User: What can an antibody do with a tryptophan that sits among lysines and glutamates? That is the most distinctive feature of the site I'm looking at on bacterial 6-carboxy-5,6,7,8-tetrahydropterin synthase, and I have a starting Fv, a VH and VL pair, aimed at it.
Target sequence: MQELIITKIFSFGAAHNLDSYHGKCENLHGHNYRLEVSVKGVPDNEGMVIDYKVLKEIINKTVIEKLDHKYLNEVLDFSPTSENLLIWMKEKLENKLNSENYKLYKLVLWETESNKASIYV
Starting Fv: VH: EVQLVESGGGLIQPGGSLRLSCAASGLTISYNGMSWVRQAPGKGLEWVSVITSSGSTYYADSVKGRFTISRDNSKNTLYLQMNSLRAEDTAVYYCARRKNSKDSWGQGTLVTVSS VL: DIQMTQSPSSLSASVGDRVTITCQASQDILADLNWYQQKPGKAPKLLIYDADDLHTGVPSRFSGSGSGTDFTFTISSLQPEDIATYYCQQLMNLRYTFGQGTRLEIK

Modelled complex:
């Protein structure tokens, strides 16, 4: 059986404050995040690993709508670094994107055009 | 194994003050959002307060201005300072860790506010 | 605050019955809802998180469904040890409000 990886890309905008132990002042920071969601599996009888519309709905209702246009410090109880966001996203999604023929494989979160963090599942 | 153990409950007169403690083991309090939840005798669960890993605090309207959540990271202990206590504050107080599938609760400590 | 309205407030059912409890949020909370079981004298126990994800070690007769504002908790075949009070809780924001609870008894 041939396994494939499919990826869907999402965008959301959010703001956060991150504390610093080295005397840096707290500042509100806004970012245009880009989230890549990769699912690994074997195509079903219709030739799909997962329907892109189903994947879109799961990610929107689980992650995007919670974070988009939000002050992350008011909706998350952990420090909203890209690394912590990825860990949180993996925990929210891994059971929802788990089927007989596919599983969540990888998440990539771009905080800027040049800065990304990744987590394998 | 995560264990949360509350202490400091007891009988207090209205207008008095009391400090609850929650000693944690198996988790680091400063890395987690930590909450206080209370339950009046025969009543349902009521969220009271949260402190985030970054130290931000939030309170139920019924306790805002009277209660203060805090933590001592060197002792891995969560606190709830309760001032200007009222009869309606009578409840079992639980500390809890809020982390998706890894929710943890203490056994609770009873606070009774009565003349 | 986001209000969580849980119904019914109490119910009685027989061993083997299908039991359904509902929870309605005053605004869209996506799937950010937990279900807890609480037995007398004990702390609450997480059964279901994120609306439909079964917590580790929880029997498969327990399930959850829904998103947005309307959520359902189901016990497919009631067992004697399921006597408890059940609560929903929203986690959409950091003011983690609970439903009023549902007391479940065996006939």

Advisor: That residue is the target's Trp88, on a helical face with Glu91, Lys92 and Lys96 nearby. Every structure and every binding effect we discuss is a computed prediction; nothing has been measured at the bench. I'll write binder residues with H: or L: and number each chain sequentially as shown, so residues without a prefix belong to the target.

In the starting model, the heavy chain mostly meets the loop around Asp77 and Phe78. The light chain brings several aspartates to Lys66, Lys92 and Lys96, while L:Leu94 lies against the stretch from Glu74 to Asp77. This starting design is the first incumbent, and each trial is judged against whichever design holds that place.

User: Begin with CDR-H3, then. Trial 1 is H:K99L, a charged side chain exchanged for a greasy one. What happens?

Advisor: Predicted affinity is about the same, so the incumbent stays. H:Lys99 only grazes the target's Glu91, and H:Leu99 only grazes Asp77. Nearby, H:Ser101 picks up a hydrogen bond to Glu91. Probably the replacement matters little because neither side chain is much involved.

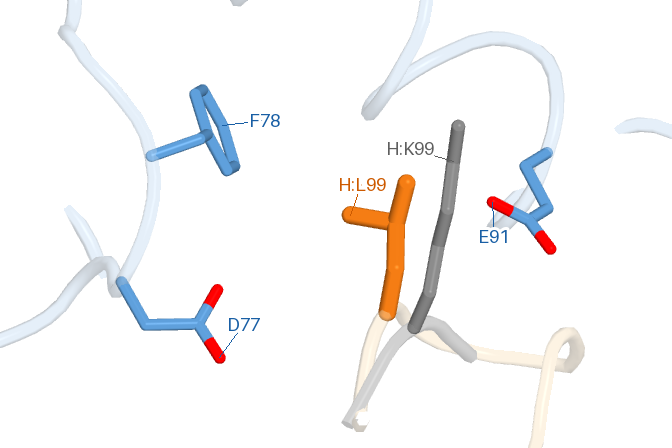
Close-up of H:K99L, with the old side chain in gray, the new one in orange and the target's Asp77, Phe78 and Glu91 in blue. Here and below, any dashes link polar atoms that lie close in one sampled model; the text goes by what most predictions agree on, which may be fewer bonds.

User: Trial 2 moves to CDR-L2, with L:D53S. Does the site care about that aspartate?

Advisor: Predicted binding is stronger without it, and the serine version becomes the incumbent. L:Asp53 forms a salt bridge with the target's Lys96; L:Ser53 gives that up and rests against Asn95 instead. L:Asp50 and L:Asp52 also face Lys96 in the starting model, so this acid may be one that the site can spare. That would explain tolerance, but the contacts don't show why there is a gain.

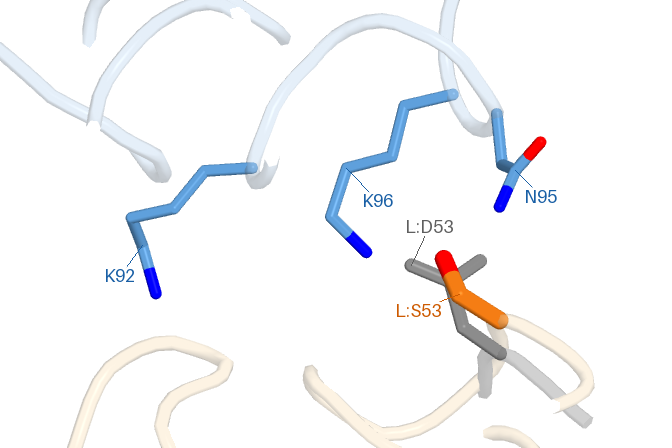
Close-up of L:D53S beside the target's Lys92, Asn95 and Lys96.

User: In CDR-L1, L:Ala31 is a small residue close to Lys96. Trial 3 is L:A31L. What does the larger side chain do?

Advisor: It brings a predicted gain, and L:Leu31 is carried forward. The alanine has only a slight contact with Lys96, whereas the leucine lies against the target's Lys61. The likely reason is size: leucine can cover the carbon chain of a lysine. Other contacts appear too, including a salt bridge from H:Arg98 to Asp77 and a hydrogen bond from L:Ser53 to Lys96.

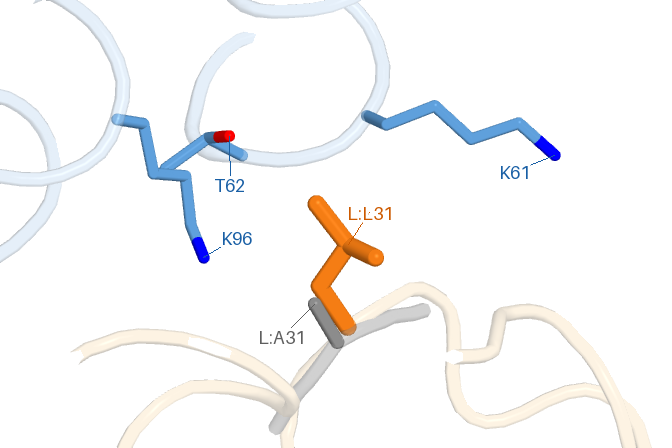
Close-up of L:A31L beside the target's Lys61, Thr62 and Lys96.

User: Trial 4 trims a side chain in CDR-L3: L:L91A. What is lost?

Advisor: Very little overall, since predicted affinity hardly moves; the incumbent is retained. L:Leu91 meets the target's Lys66 through a backbone hydrogen bond, and L:Ala91 keeps it. That suggests the leucine side chain adds little here. The model does lose the H:Arg98 salt bridge to Asp77 and the packing of L:Asp32 on Lys66, yet the prediction doesn't register a clear cost.

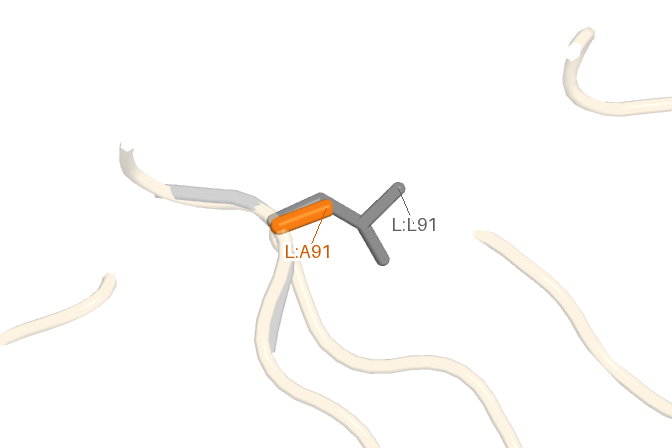
Close-up of L:L91A, where no target residue is close enough to be drawn.

User: Back to L:Leu31. Trial 5 is L:L31Q, which keeps a fair-sized side chain but makes it polar. Does it still suit the lysines?

Advisor: Predicted binding is much weaker, and the leucine remains. L:Gln31 forms a hydrogen bond to Lys96 but no longer covers Lys61. A polar side chain may be a poor substitute for greasy cover at this spot. The whole modelled pose also shifts, though, and the contacts of H:Arg98 with Asp77 and L:Ser53 with Lys96 disappear, so the loss can't be pinned on one contact.

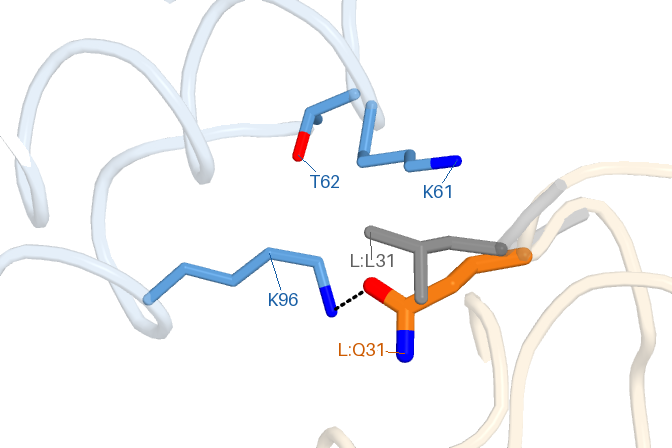
Close-up of L:L31Q beside the target's Lys61, Thr62 and Lys96.

User: Trial 6 is H:Y58K in CDR-H2, near the target's Glu74. Is a positive charge useful there?

Advisor: It gives a predicted loss, so H:Tyr58 stays. In the incumbent the tyrosine makes only slight contact with Glu74, and H:Lys58 forms the salt bridge its charge would suggest. Meanwhile, the salt bridge between H:Arg98 and Asp77 goes, as do the backbone hydrogen bonds from L:Leu91 and L:Met92 to Lys66. One new charge pair apparently doesn't repay those losses.

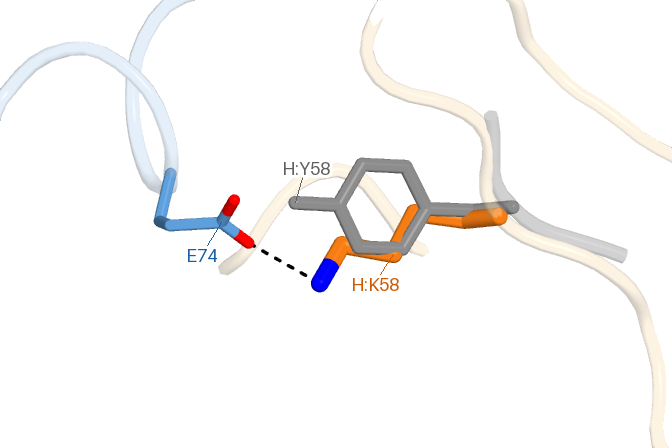
Close-up of H:Y58K beside the target's Glu74.

User: Now the tryptophan. Trial 7 is H:N100F in CDR-H3. How does an aromatic ring compare with the asparagine?

Advisor: Predicted affinity is higher, and H:Phe100 joins the incumbent. The asparagine lightly touches Trp88, Glu91 and Lys92. The phenylalanine instead packs on Phe78, Ile87 and Trp88, a good match in character: a large aromatic side chain against a greasy, partly aromatic patch. H:Lys102 also gains a salt bridge to Glu91, while H:Arg98 loses its own to Asp77.

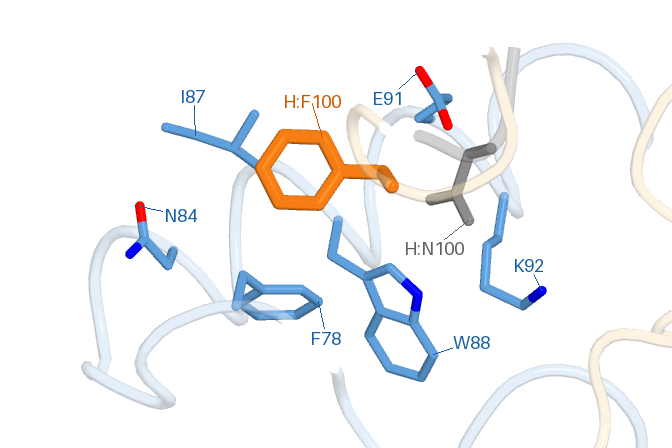
Close-up of H:N100F beside the target's Phe78, Asn84, Ile87, Trp88, Glu91 and Lys92.

User: Trial 8 is H:S53A, in CDR-H2 against the Asp77 loop. What does the serine's hydroxyl contribute?

Advisor: Not much, by this prediction: affinity is essentially unchanged, and the serine is kept. H:Ser53 uses its side chain for a hydrogen bond to the backbone of Ser79, which H:Ala53 cannot make. Both residues keep the backbone pairing with Asp77 and the packing on Phe78. Those shared contacts may be what counts at this position.

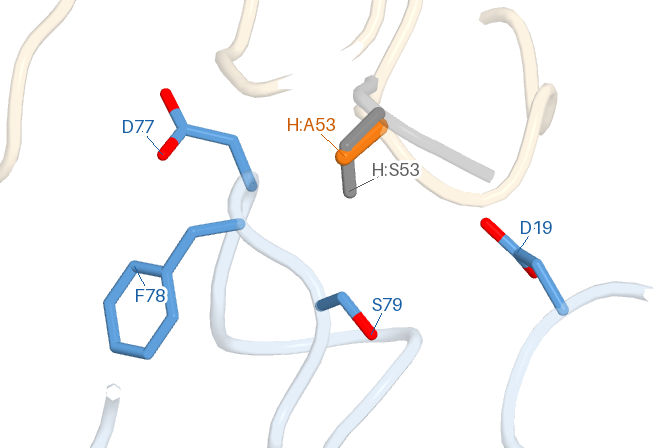
Close-up of H:S53A beside the target's Asp19, Asp77, Phe78 and Ser79.

User: Trial 9, H:R98K, swaps one positive residue for another in CDR-H3. Is the charge enough?

Advisor: Seemingly not, as predicted binding is weaker and H:Arg98 stays. Either side chain has only a glancing contact with Asp77 in these two models, so the direct contact doesn't explain the result. The differences lie elsewhere: H:Gly33 loses a backbone hydrogen bond with Asp77, and H:Lys102 loses its packing and salt bridge with Glu91. Why this replacement would disturb them is unclear.

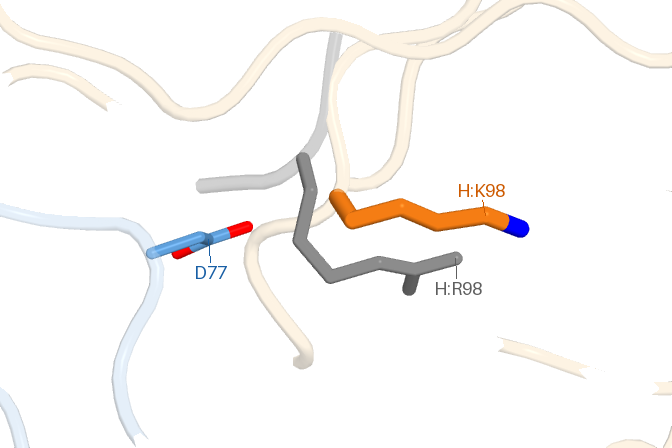
Close-up of H:R98K beside the target's Asp77.

User: Trial 10 makes two replacements together, H:S54T in CDR-H2 and H:S101V in CDR-H3. What does the pair do?

Advisor: Together they yield a predicted gain, and both enter the incumbent. H:Ser54 barely reaches Asn73, while H:Thr54 packs on Ser79. H:Val101 keeps the serine's backbone hydrogen bond to Glu91 and adds packing against that residue. Both new side chains carry more carbon, which may help them fill space. H:Arg98 also regains its salt bridge to Asp77, and H:Phe100 reaches Asn84. Nothing here separates the two replacements, so neither can claim the gain.

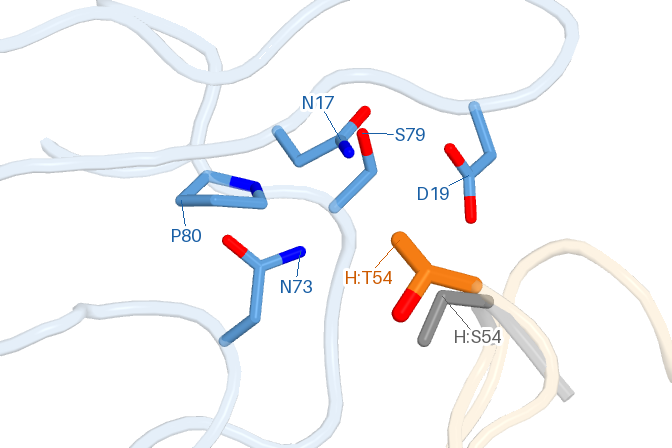
Close-up of H:S54T beside the target's Asn17, Asp19, Asn73, Ser79 and Pro80.

User: Trial 11 returns to CDR-L3 with L:M92F. Would a ring do more than methionine near Lys66?

Advisor: No clear change in predicted affinity, and the methionine stays. Each residue makes the same backbone hydrogen bond to Lys66, with no side-chain contact listed for either. That probably explains why the swap matters so little.

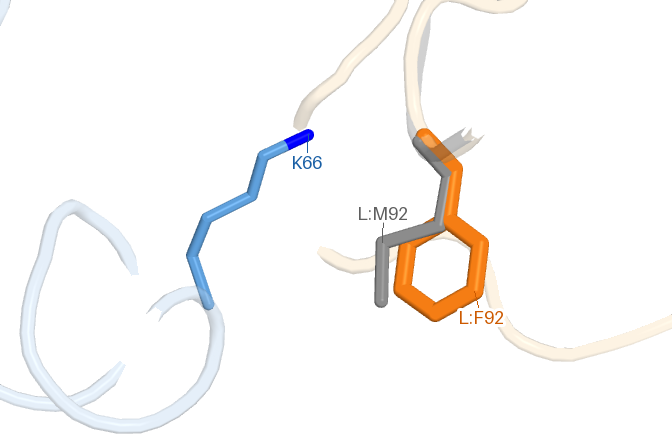
Close-up of L:M92F beside the target's Lys66.

User: Trial 12 is L:D50W in CDR-L2, trading an acid for a large aromatic. Can bulk stand in for charge between Lys92 and Lys96?

Advisor: The prediction says no: affinity is far lower, and the aspartate remains. L:Asp50 forms salt bridges with both lysines, packs on them and makes a backbone hydrogen bond to Lys96. L:Trp50 retains that backbone bond and the packing on Lys92, but neither salt bridge. Losing the negative charge between two positive residues is the likeliest reason. Packing of L:Leu31 on Thr62 and of L:Asp32 on Lys66 is lost as well.

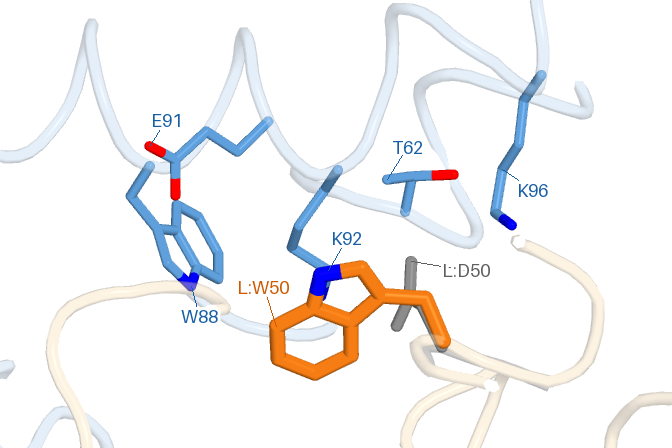
Close-up of L:D50W beside the target's Thr62, Trp88, Glu91, Lys92 and Lys96.

User: Trial 13 tests position 31 of the light chain again, with L:L31F. Does a ring improve on leucine?

Advisor: Predicted binding stays level, so leucine holds its place. Both side chains pack on Lys61, Thr62 and Lys96, which suggests that greasy cover matters more than its exact shape. Around them the changes are mixed: L:Ser67 gains a hydrogen bond to Lys61, while H:Val101 loses its backbone bond to Glu91.

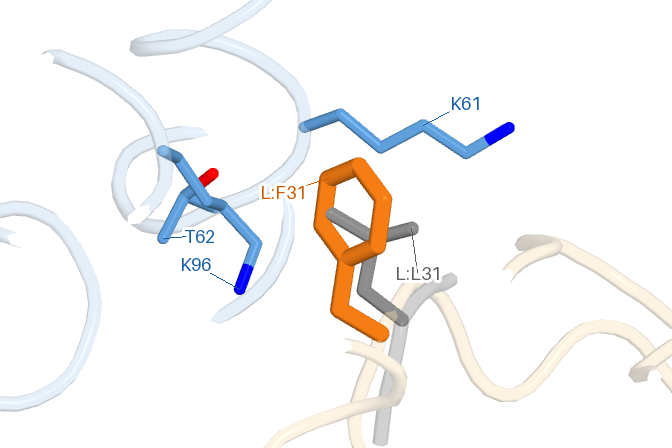
Close-up of L:L31F beside the target's Lys61, Thr62 and Lys96.

User: Glu91 is acidic, and H:Val101 sits on it. Trial 14 is H:V101R. Does a positive charge do better?

Advisor: It costs a great deal: a large predicted loss, with valine retained. H:Arg101 forms a salt bridge, but with the target's Glu94, and the valine's packing and backbone hydrogen bond at Glu91 both vanish. H:Phe100 also loses its contact with Asn84. The long, charged side chain probably fits this close contact badly, whatever it gains at Glu94.

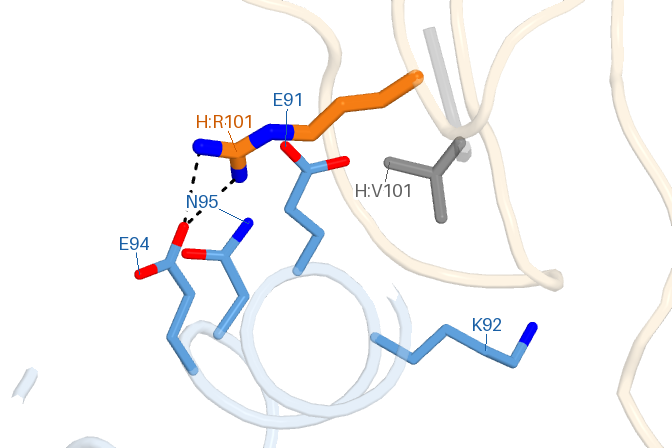
Close-up of H:V101R beside the target's Glu91, Lys92, Glu94 and Asn95.

User: Trial 15 is another double: H:R98K again, now with L:L94R in CDR-L3. How does that pair fare?

Advisor: Predicted binding is far weaker, and neither replacement is kept. H:Lys98 still has a salt bridge to Asp77 but lacks the arginine's packing there. L:Leu94 packs along Glu74, Val75, Leu76 and Asp77; L:Arg94 gains hydrogen bonds to the backbone of Asn73, Glu74 and Leu76 but no longer packs on Val75 or Leu76. H:R98K alone brought a predicted loss in an earlier incumbent, so it may contribute here. L:L94R was never tried by itself, and its share remains unknown.

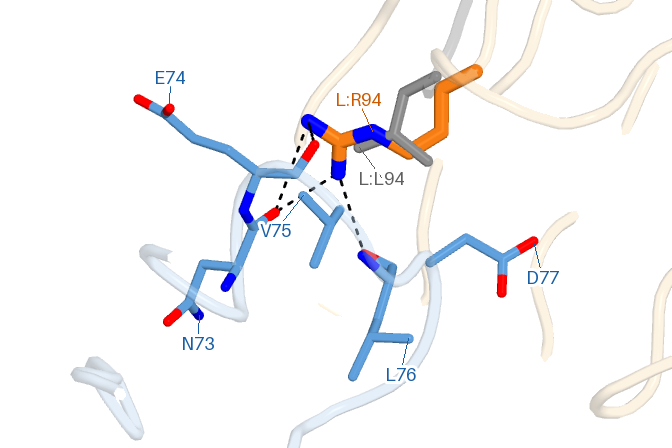
Close-up of L:L94R beside the target's Asn73, Glu74, Val75, Leu76 and Asp77.

User: Trial 16 is L:L54F, in CDR-L2 near Asn95. Does the larger side chain find anything to hold?

Advisor: Apparently not, and predicted affinity is much as before. Both leucine and phenylalanine just brush Asn95. L:Tyr49 gains a hydrogen bond to the backbone of Glu91, without a visible benefit. The incumbent stands.

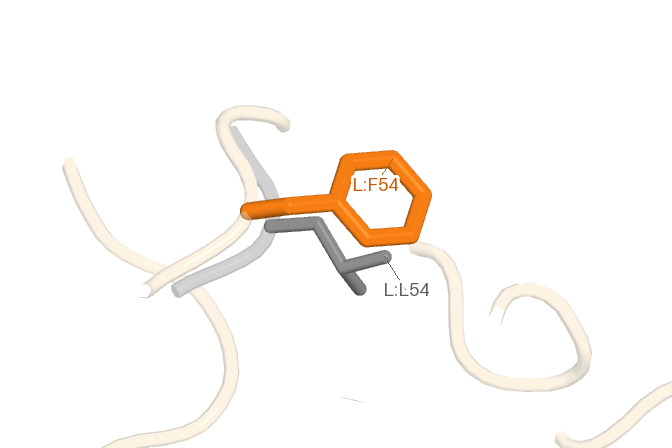
Close-up of L:L54F, where no target residue is close enough to be drawn.

User: Which design is best at the end, and how far has it come?

Advisor: The best is the incumbent set in trial 10. It carries H:S54T, H:N100F, H:S101V, L:A31L and L:D53S, and its predicted gain over the starting design is large. The model of its interface is a confident one, though whether it truly binds is unknown.
Final design: VH: EVQLVESGGGLIQPGGSLRLSCAASGLTISYNGMSWVRQAPGKGLEWVSVITSTGSTYYADSVKGRFTISRDNSKNTLYLQMNSLRAEDTAVYYCARRKFVKDSWGQGTLVTVSS VL: DIQMTQSPSSLSASVGDRVTITCQASQDILLDLNWYQQKPGKAPKLLIYDADSLHTGVPSRFSGSGSGTDFTFTISSLQPEDIATYYCQQLMNLRYTFGQGTRLEIK

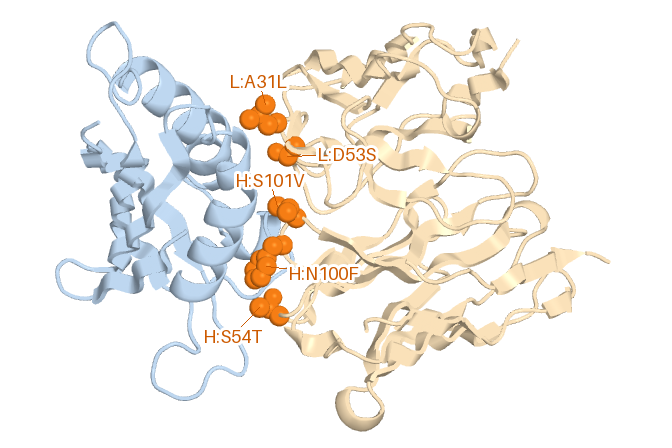
The whole final complex, with the target in pale blue, the binder in pale orange and the side chains that differ from the start as orange spheres.

User: So what does this target want from a binder?

Advisor: The predictions favor a greasy, aromatic side chain at H:100, where phenylalanine covers Phe78, Ile87 and Trp88. Beside it, H:101 should stay compact: valine came in as half of a favorable pair, while arginine was strongly disfavored. H:98 is better as arginine than lysine, despite their equal charge, and the contacts only partly say why.

On the light chain, L:31 wants greasy cover over Lys61, Thr62 and Lys96. Leucine and phenylalanine serve equally well, alanine is too small, and glutamine does badly. L:50 needs its negative charge between Lys92 and Lys96. Not every acid is needed, however, since serine at L:53 is preferred to aspartate. L:Asp32 and L:Asp52 also pair with these lysines, but neither was varied.

Some positions are forgiving. H:53, L:91 and L:92 keep their backbone hydrogen bonds when the side chain changes, and H:99 and L:54 touch little either way. At L:94, leucine is the safer choice, though arginine was tested only alongside another replacement.

The main thing to avoid is adding a charge just because an opposite one is near. H:Y58K and H:V101R both gain salt bridges, yet both are predicted to bind less well, as other contacts fall away.